Tuning a minibinder against cryptic neisserial protein 1

The target is cryptic neisserial protein 1 from Neisseria gonorrhoeae: AGFSQKDTPINTRYRETPEEAAAREFKEHTAELPPLPDAHSDGWFDIYVDENYGKQPKILLDSLQIMPAPDGSIRYILNIRSDKGYDNLTAEGIFCARSSIGFGNGKLSSYKVFGYGDTVNSRWIQPRNAEWKPIGGTLGRNDALRAVLYQAFCEGGVPADTQGLVQRLKERAGRYAPSMKPHDK

The starting design is a 94-residue minibinder: EEETEEEEQSVVNVFANLAMQVLDADGDDEEANQMLVQFMEFMGITAEDAMMLLRAVKRVKRRGPTPESIRRLVAEYRRVHRMDMAEEARRRRQ

The predicted pose of the binder on its target:
């Protein structure tokens, strides 16, 4: 008979599952950024925020990662393209809090910028003072975009792998996603 | 630990890209404004340094960017930053 990791506390020390450890204590995983992508290559997925959103935000599907515990955050590369054609490349991460009511590790669902893209020299700049910012903070801090990404990635539980993340973006964050309600026709 | 000249040029390139978006909209693009402010915060660029860089970006926007104008932006940033540190040290001795 195999040993079970859910043995009683009387005979063994309590052992948290990986999911319980992530909920209790978040710890950021350090990883090198991939090479700066071409802002105009194939593979960018257009994110739909709403009809009044004045930018053309895009997410690079091949950049999606789910970081190992105890980080658990979802890493991705964005291009928030302006209507005048400026490209604004960032490498970011979203942490999906397991409890929406503030239990556990005390960390709220949040995002962090890990890099800014210099497209002139094809180089990332790593911020010195970046912090995890709660999603849904002050108005006009790209909260609408990160709220859409939060809804795609976090609500209903984080997908098991990157293919699940891609499916979530297609279902929830594209042109025919939450803002295309059935009664709109 | 010290930034290379190439890294400093990249910081100025990203700053200028955001600043041009802010200037193109005469400050009416709230998202561009906030991207610039967040970039400044996360890179440790003071408001004073940002104002100097923004004035130089206005000149570049009017005339078109050159590698020389970017090098000047980096040099001005370094000079102001050193002056700020010297001024702070002087205040602490009083």
């Amino acid at each position: 008979a195999g040993f079970s990791q859910k043995d009683t506390p009387i005979n063994t020390r309590y052992r948290e599952t990986p999911e319980e450890a992530a909920a209790r204590e978040f710890k950021e995983h350090t990883a090198e950024l991939p090479p700066l992508p071409d802002a105009h290559s194939d593979g960018w997925f257009d994110i739909y925020v709403d009809e009044n959103y004045g930018k053309q935000p895009k997410i690079l599907l091949d950049s999606l990662q789910i970081m190992p515990a105890p980080d658990g955050s979802i890493r991705y590369i964005l291009n928030i393209r302006s209507d005048k054609g400026y490209d604004n490349l960032t490498a970011e991460g979203i942490f999906c809090a397991r409890s929406s009511i503030g239990f556990g590790n005390g960390k709220l669902s949040s995002y962090k910028v890990f890099g800014y893209g210099d497209t002139v020299n094809s180089r990332w700049i790593q911020p010195r003072n970046a912090e995890w910012k709660p999603i849904g903070g002050t108005l006009g801090r790209n909260d609408a975009l990160r709220a859409v990404l939060y809804q795609a990635f976090c609500e209903g539980g984080v997908p098991a792998d990157t293919q699940g993340l891609v499916q979530r973006l297609k279902e929830r964050a594209g042109r025919y996603a939450p803002s295309m309600k059935p009664h709109d026709k | 630990e010290e930034e290379t000249e190439e890294e400093e040029q990249s910081v100025v390139n990203v700053f200028a890209n955001l600043a041009m978006q802010v200037l193109d909209a005469d400050g009416d693009d709230e998202e561009a404004n906030q991207m610039l402010v967040q970039f400044m915060e996360f890179m440790g660029i003071t408001a004073e340094d940002a104002m100097m860089l923004l004035r130089a970006v206005k000149r570049v926007k009017r005339r078109g960017p050159t590698p020389e104008s970017i090098r000047r932006l980096v040099a001005e940033y370094r000079r102001v930053h050193r002056m700020d540190m010297a001024e702070e040290a002087r205040r602490r001795r009083q």

The site combines strands and loops. The binder's first helix runs from target Ile125 and Asp118 to a loop bearing Tyr86 and Asn88. Its second helix meets target Lys55, Tyr116 and the loop around Arg128. All structures and binding effects described here are computed, not measured. Each variant is made from, and compared with, the running best, initially the starting design.

With M20E and F42N, would the binder be expected to hold the target more firmly?

Result: No, about as firmly as before. Glu20 keeps methionine's contact with target Tyr86 and adds a hydrogen bond. In the second helix, Asn42 gives up phenylalanine's packing against target Val113 and Lys133 but hydrogen-bonds to Tyr116. These changes may offset each other, and neither mutation is kept.

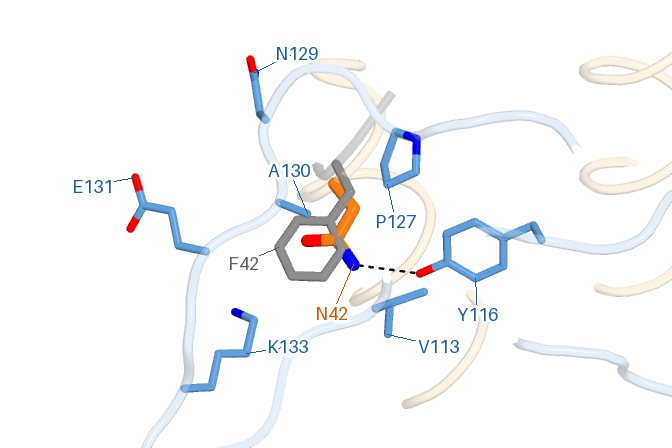
F42N is shown with the old side chain gray, the new one orange, and target residues including Val113, Tyr116 and Lys133 blue. These views use one predicted model apiece and draw its polar contacts as dashes; a bond that most other predictions lack is treated as absent in the text.

Is predicted binding worse or better with Q21N and E30L?

Result: Worse. In the first helix, Gln21 lies against target Tyr86 and hydrogen-bonds to Asn88, whereas the shorter asparagine only grazes them. Leu30, like the glutamate it replaces, makes little contact. Neither mutation can be blamed alone, and both are dropped.

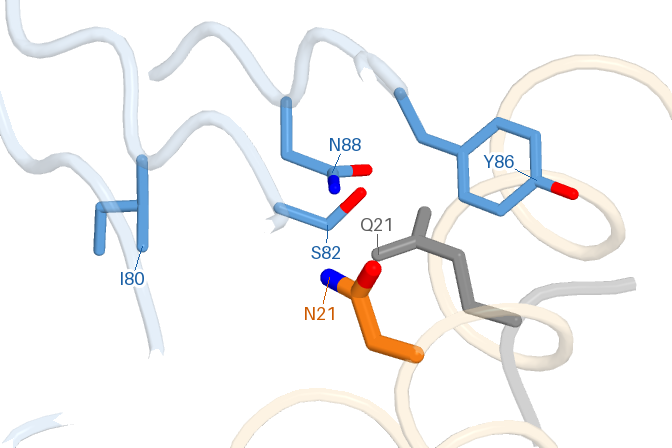
Q21N is shown with target Ser82, Tyr86 and Asn88.

What is the computed net effect of F42D and I70R?

Result: A slight gain in binding. Asp42 preserves phenylalanine's backbone hydrogen bonds to target Arg128 and Asn129, while its carboxylate adds a hydrogen bond to Tyr116 and a salt bridge to Lys133. Binder position 70, in the fourth helix, has no lasting contact either way, so Asp42 is the likelier, though unproven, cause. This becomes the running best.

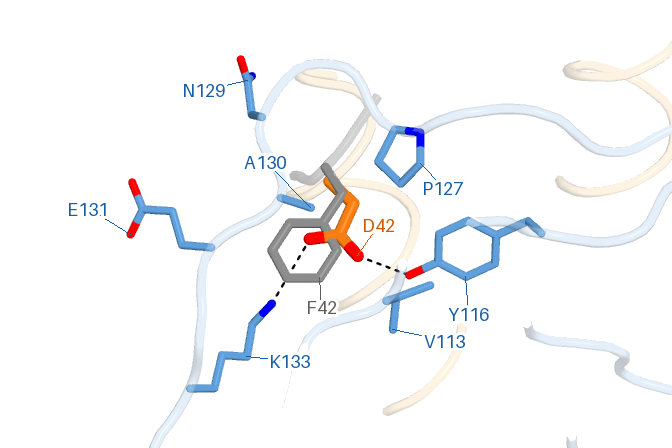
F42D is shown with target Tyr116, Pro127 and Lys133.

How do Q9E and M20E alter the modelled interaction?

Result: They leave it essentially unaltered. Gln9 hardly reaches the target, while Glu9 pairs with target Arg123. Binder Glu6 loses its own salt bridge to that arginine, suggesting a mere exchange of partners. Glu20 again hydrogen-bonds to target Tyr86. Neither mutation is retained.

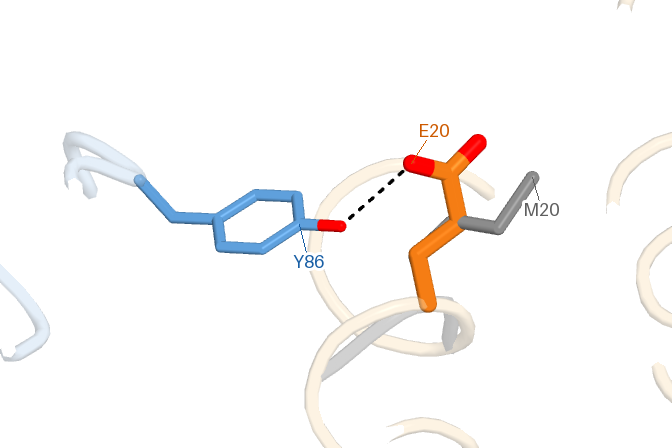
M20E is shown beside target Tyr86.

Would M20L and H81N give a firmer predicted hold?

Result: No, about the same. Leu20 rests on target Tyr86 as methionine does. In the fourth helix, Asn81 hydrogen-bonds to target Arg128, which histidine only brushes, but binder Met43 loses its backbone bond to that arginine. The running best stands.

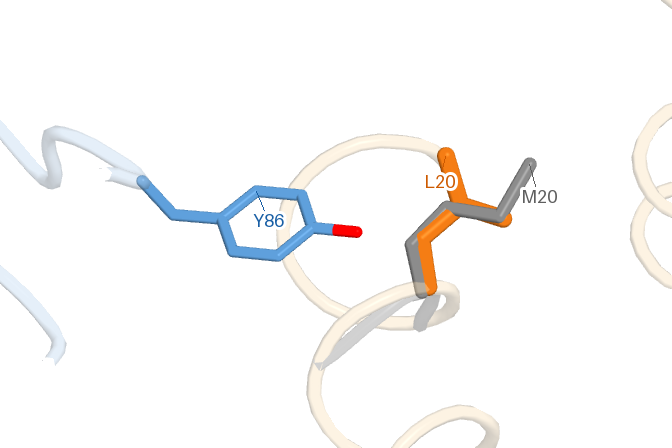
M20L is shown beside target Tyr86.

Is computed binding worse or better with S10F and E41Y?

Result: Neither; it is about unchanged. Phe10 extends the packing to target Asn121 and Arg123 but sacrifices serine's hydrogen bonds to Asp118 and Arg123. Tyr41, replacing a loosely engaged glutamate, bonds to target Asn129 and Glu131, perhaps compensating. Both are set aside.

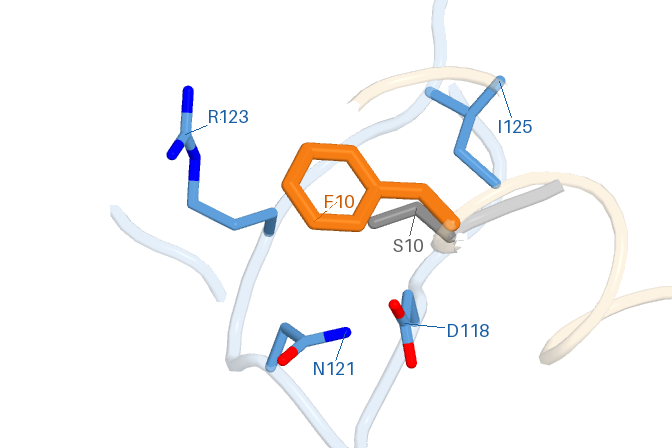
S10F is shown with target Asp118, Asn121, Arg123 and Ile125.

What net effect is predicted for E3Q and D42Q?

Result: Essentially none. Binder position 3 only skims target Arg128 with either side chain. Gln42 loses aspartate's links to target Tyr116 and Lys133 yet keeps the backbone bonds, which suggests those side-chain links are dispensable here. The running best is unchanged.

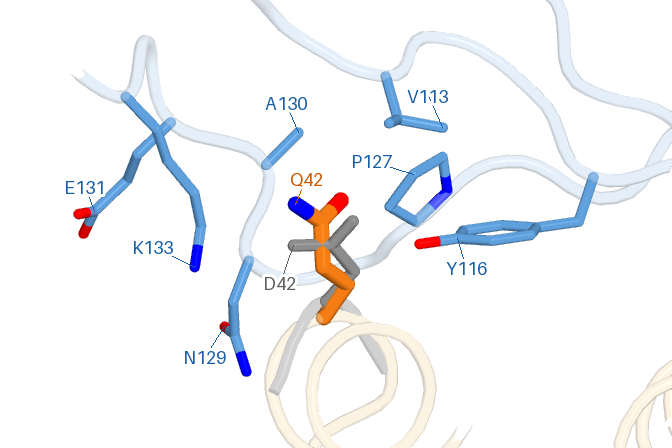
D42Q is shown with target Tyr116, Pro127 and Lys133.

How are Q34R and M35I expected to alter the interaction?

Result: It stays much the same. In the second helix, Arg34 forms a salt bridge to target Asp143 that glutamine lacks, but also approaches the positive Arg146, which may cancel the benefit. Ile35 keeps methionine's contact with target Ile80 and loses Asn88. Neither is carried forward.

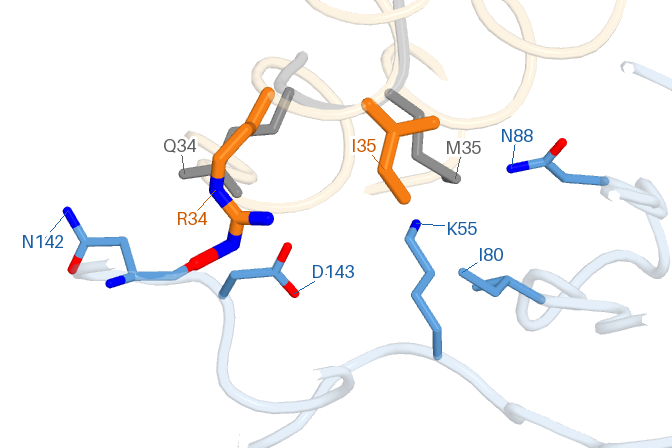
Q34R and M35I are shown with target Ile80, Asn88 and Asp143.

With M20Q and Q38E, would the modelled binder hold on more firmly?

Result: No, about as firmly. Gln20 takes over methionine's place against target Tyr86. Glu38 retains glutamine's hydrogen bond to target Tyr111 and adds a salt bridge to Lys133, possibly repaying only the cost of shedding water from the charges. Neither is adopted.

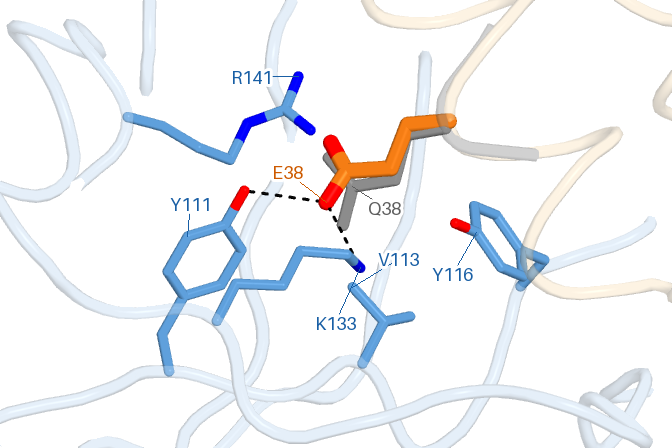
Q38E is shown with target Tyr111 and Lys133.

Is binding predicted to be worse or better with Q21N and D26E?

Result: Better. Asn21 loses glutamine's packing against target Tyr86 but this time keeps the hydrogen bond to Asn88. Binder loop position 26 has no stable contact before or after, while binder Glu31 gains a hydrogen bond to target Tyr53. The contacts do not clearly explain the gain, and the earlier loss with Q21N suggests that context matters. Both mutations join the running best.

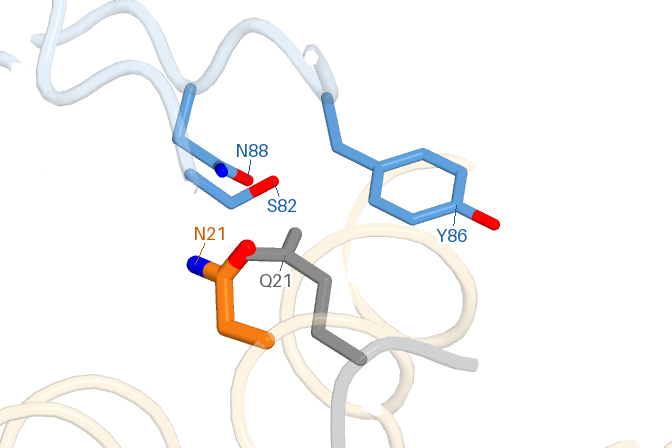
Q21N is shown with target Ser82, Tyr86 and Asn88.

What is the modelled net effect of L18K and Q34M?

Result: A slight gain in binding. Leu18 touches target Asn88, whereas Lys18 lies against Tyr116, an aromatic ring that can suit lysine's long chain and positive charge. Met34 settles against target Asn142, which glutamine scarcely reaches. Binder Asn21 also switches from target Asn88 to the backbone of Ile80 and Ser82. The mutations' contributions cannot be separated, and both are carried forward.

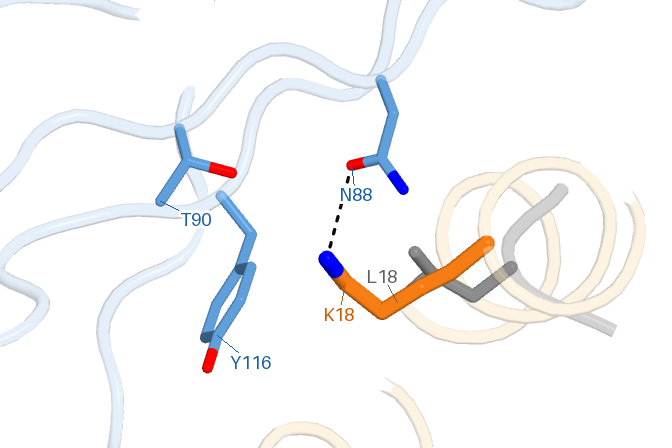
L18K is shown with target Asn88, Thr90 and Tyr116.

How do E6Y and F39M alter the computed interaction?

Result: It is diminished. Tyr6 engages target Asn121 and Arg123 more than glutamate does, but Met39 touches only target Tyr116, whereas phenylalanine spans Tyr116 and Ile125. Binder Asn21 also loses its bonds to the target backbone. A flexible methionine may cover this hydrophobic patch less well, though Tyr6 could share the blame. Both are discarded.

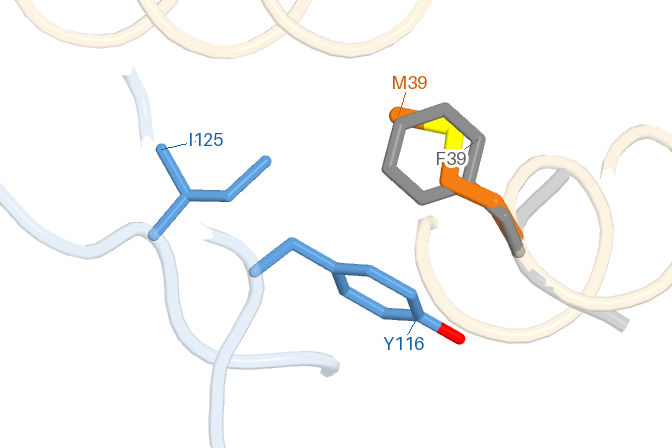
F39M is shown with target Tyr116 and Ile125.

Would E31I and D42L be expected to tighten the binder's hold?

Result: No, it stays about as firm. Ile31 replaces glutamate's salt bridge to target Lys55 and hydrogen bond to Tyr53 with packing against both. Leu42 similarly trades a hydrogen bond to target Tyr116 for contact with Val113 and Ala130, keeping its backbone bonds. Packing seems to substitute for polar contacts, and the running best stands.

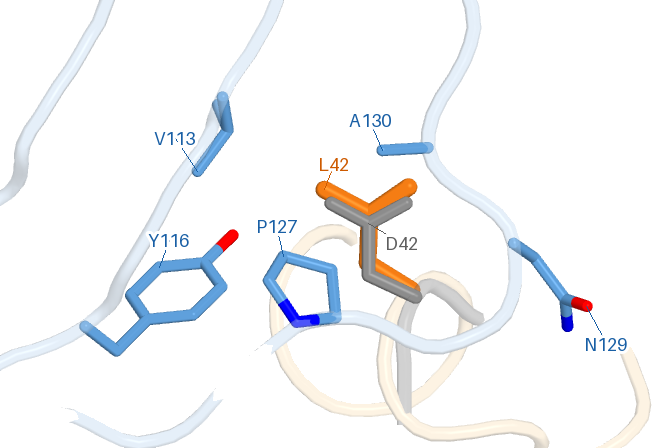
D42L is shown with target Val113, Tyr116 and Ala130.

Is modelled binding worse or better with E31Q and M43L?

Result: Neither; it is roughly unchanged. Neutral Gln31 loses the salt bridge to target Lys55 but still hydrogen-bonds to Tyr53, so the charge appears optional. Leu43 keeps methionine's contact with target Ile125 and exchanges Gln126 for Tyr116. Neither is kept.

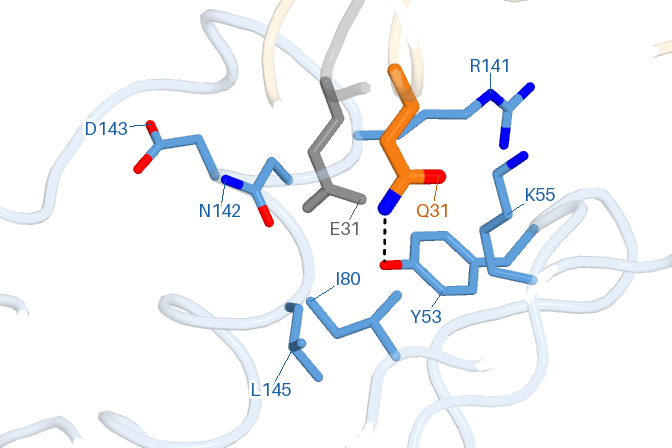
E31Q is shown with target Tyr53, Lys55 and Asn142.

What net effect is computed for E31F and M34R?

Result: No appreciable effect. Phe31 gives up glutamate's polar bonds and lies against target Tyr53, Lys55, Arg141 and Asn142, again suggesting a tolerant site. Arg34 touches target Asn142 as methionine does. The running best is retained.

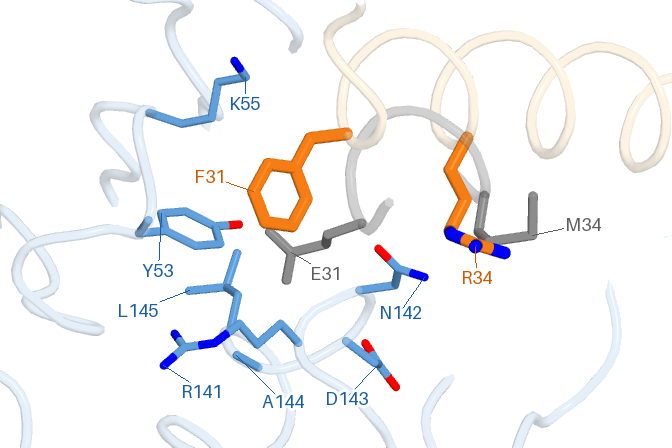
E31F and M34R are shown with target Tyr53, Lys55, Arg141 and Asn142.

How do E26D and D42F alter the predicted interaction?

Result: It is greatly diminished. Asp26 removes glutamate's close approach to the like-charged target Asp83. Phe42 loses aspartate's hydrogen bond to target Tyr116 and the backbone bond to Asn129, while binder Lys18 leaves target Tyr116. The bulky ring may fit poorly in this context, although it keeps both backbone bonds in the starting design. The contacts do not fully explain so large a loss, and neither reversion is tested alone. Both are rejected.

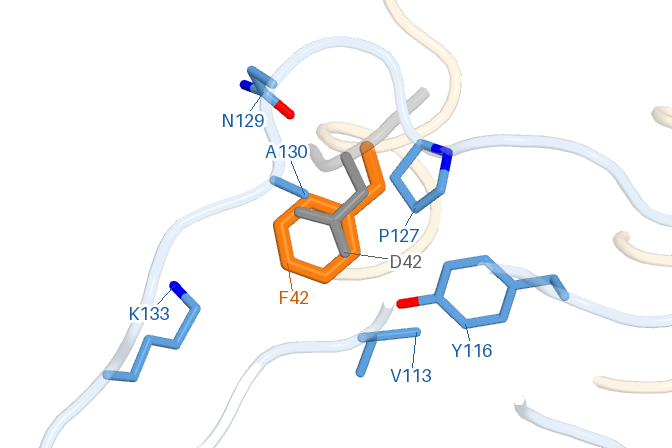
D42F is shown with target Tyr116, Pro127, Asn129 and Lys133.

The best design overall carries L18K, Q21N, D26E, Q34M, F42D and I70R. It has a confidently modelled interface and is predicted to bind far better than the start: EEETEEEEQSVVNVFANKAMNVLDAEGDDEEANMMLVQFMEDMGITAEDAMMLLRAVKRVKRRGPTPESRRRLVAEYRRVHRMDMAEEARRRRQ

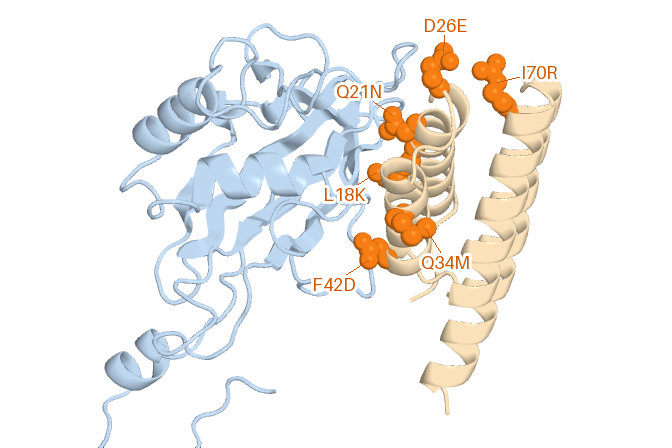
The final complex shows the target in pale blue, the binder in pale orange and the side chains that differ from the start as orange spheres.

The predictions favor a binder that covers target Tyr116 and Ile125 with hydrophobic side chains, here Val11, Val14, Phe39 and Met43, with Lys18 alongside. Small polar residues surround this patch. Binder Ser10 and Asn13 hydrogen-bond to target Asp118, while binder Asn17, Asn21 and Asp24 engage the target stretch from Ile80 to Asp87. Asn21 is favored in company with Glu26, and Lys18 with Met34, so these are best treated as pairs.

At binder position 42, the predictions favor keeping both backbone bonds to target Arg128 and Asn129. Aspartate does so, and variants with glutamine or leucine fare similarly. Binder positions 20 and 31 accept polar or hydrophobic side chains, and extra salt bridges at the edges bring no reliable predicted gain. The combinations to avoid are Met39 with Tyr6, and Asn21 with both Asp26 and Phe42, a trio present in two variants predicted to bind more weakly.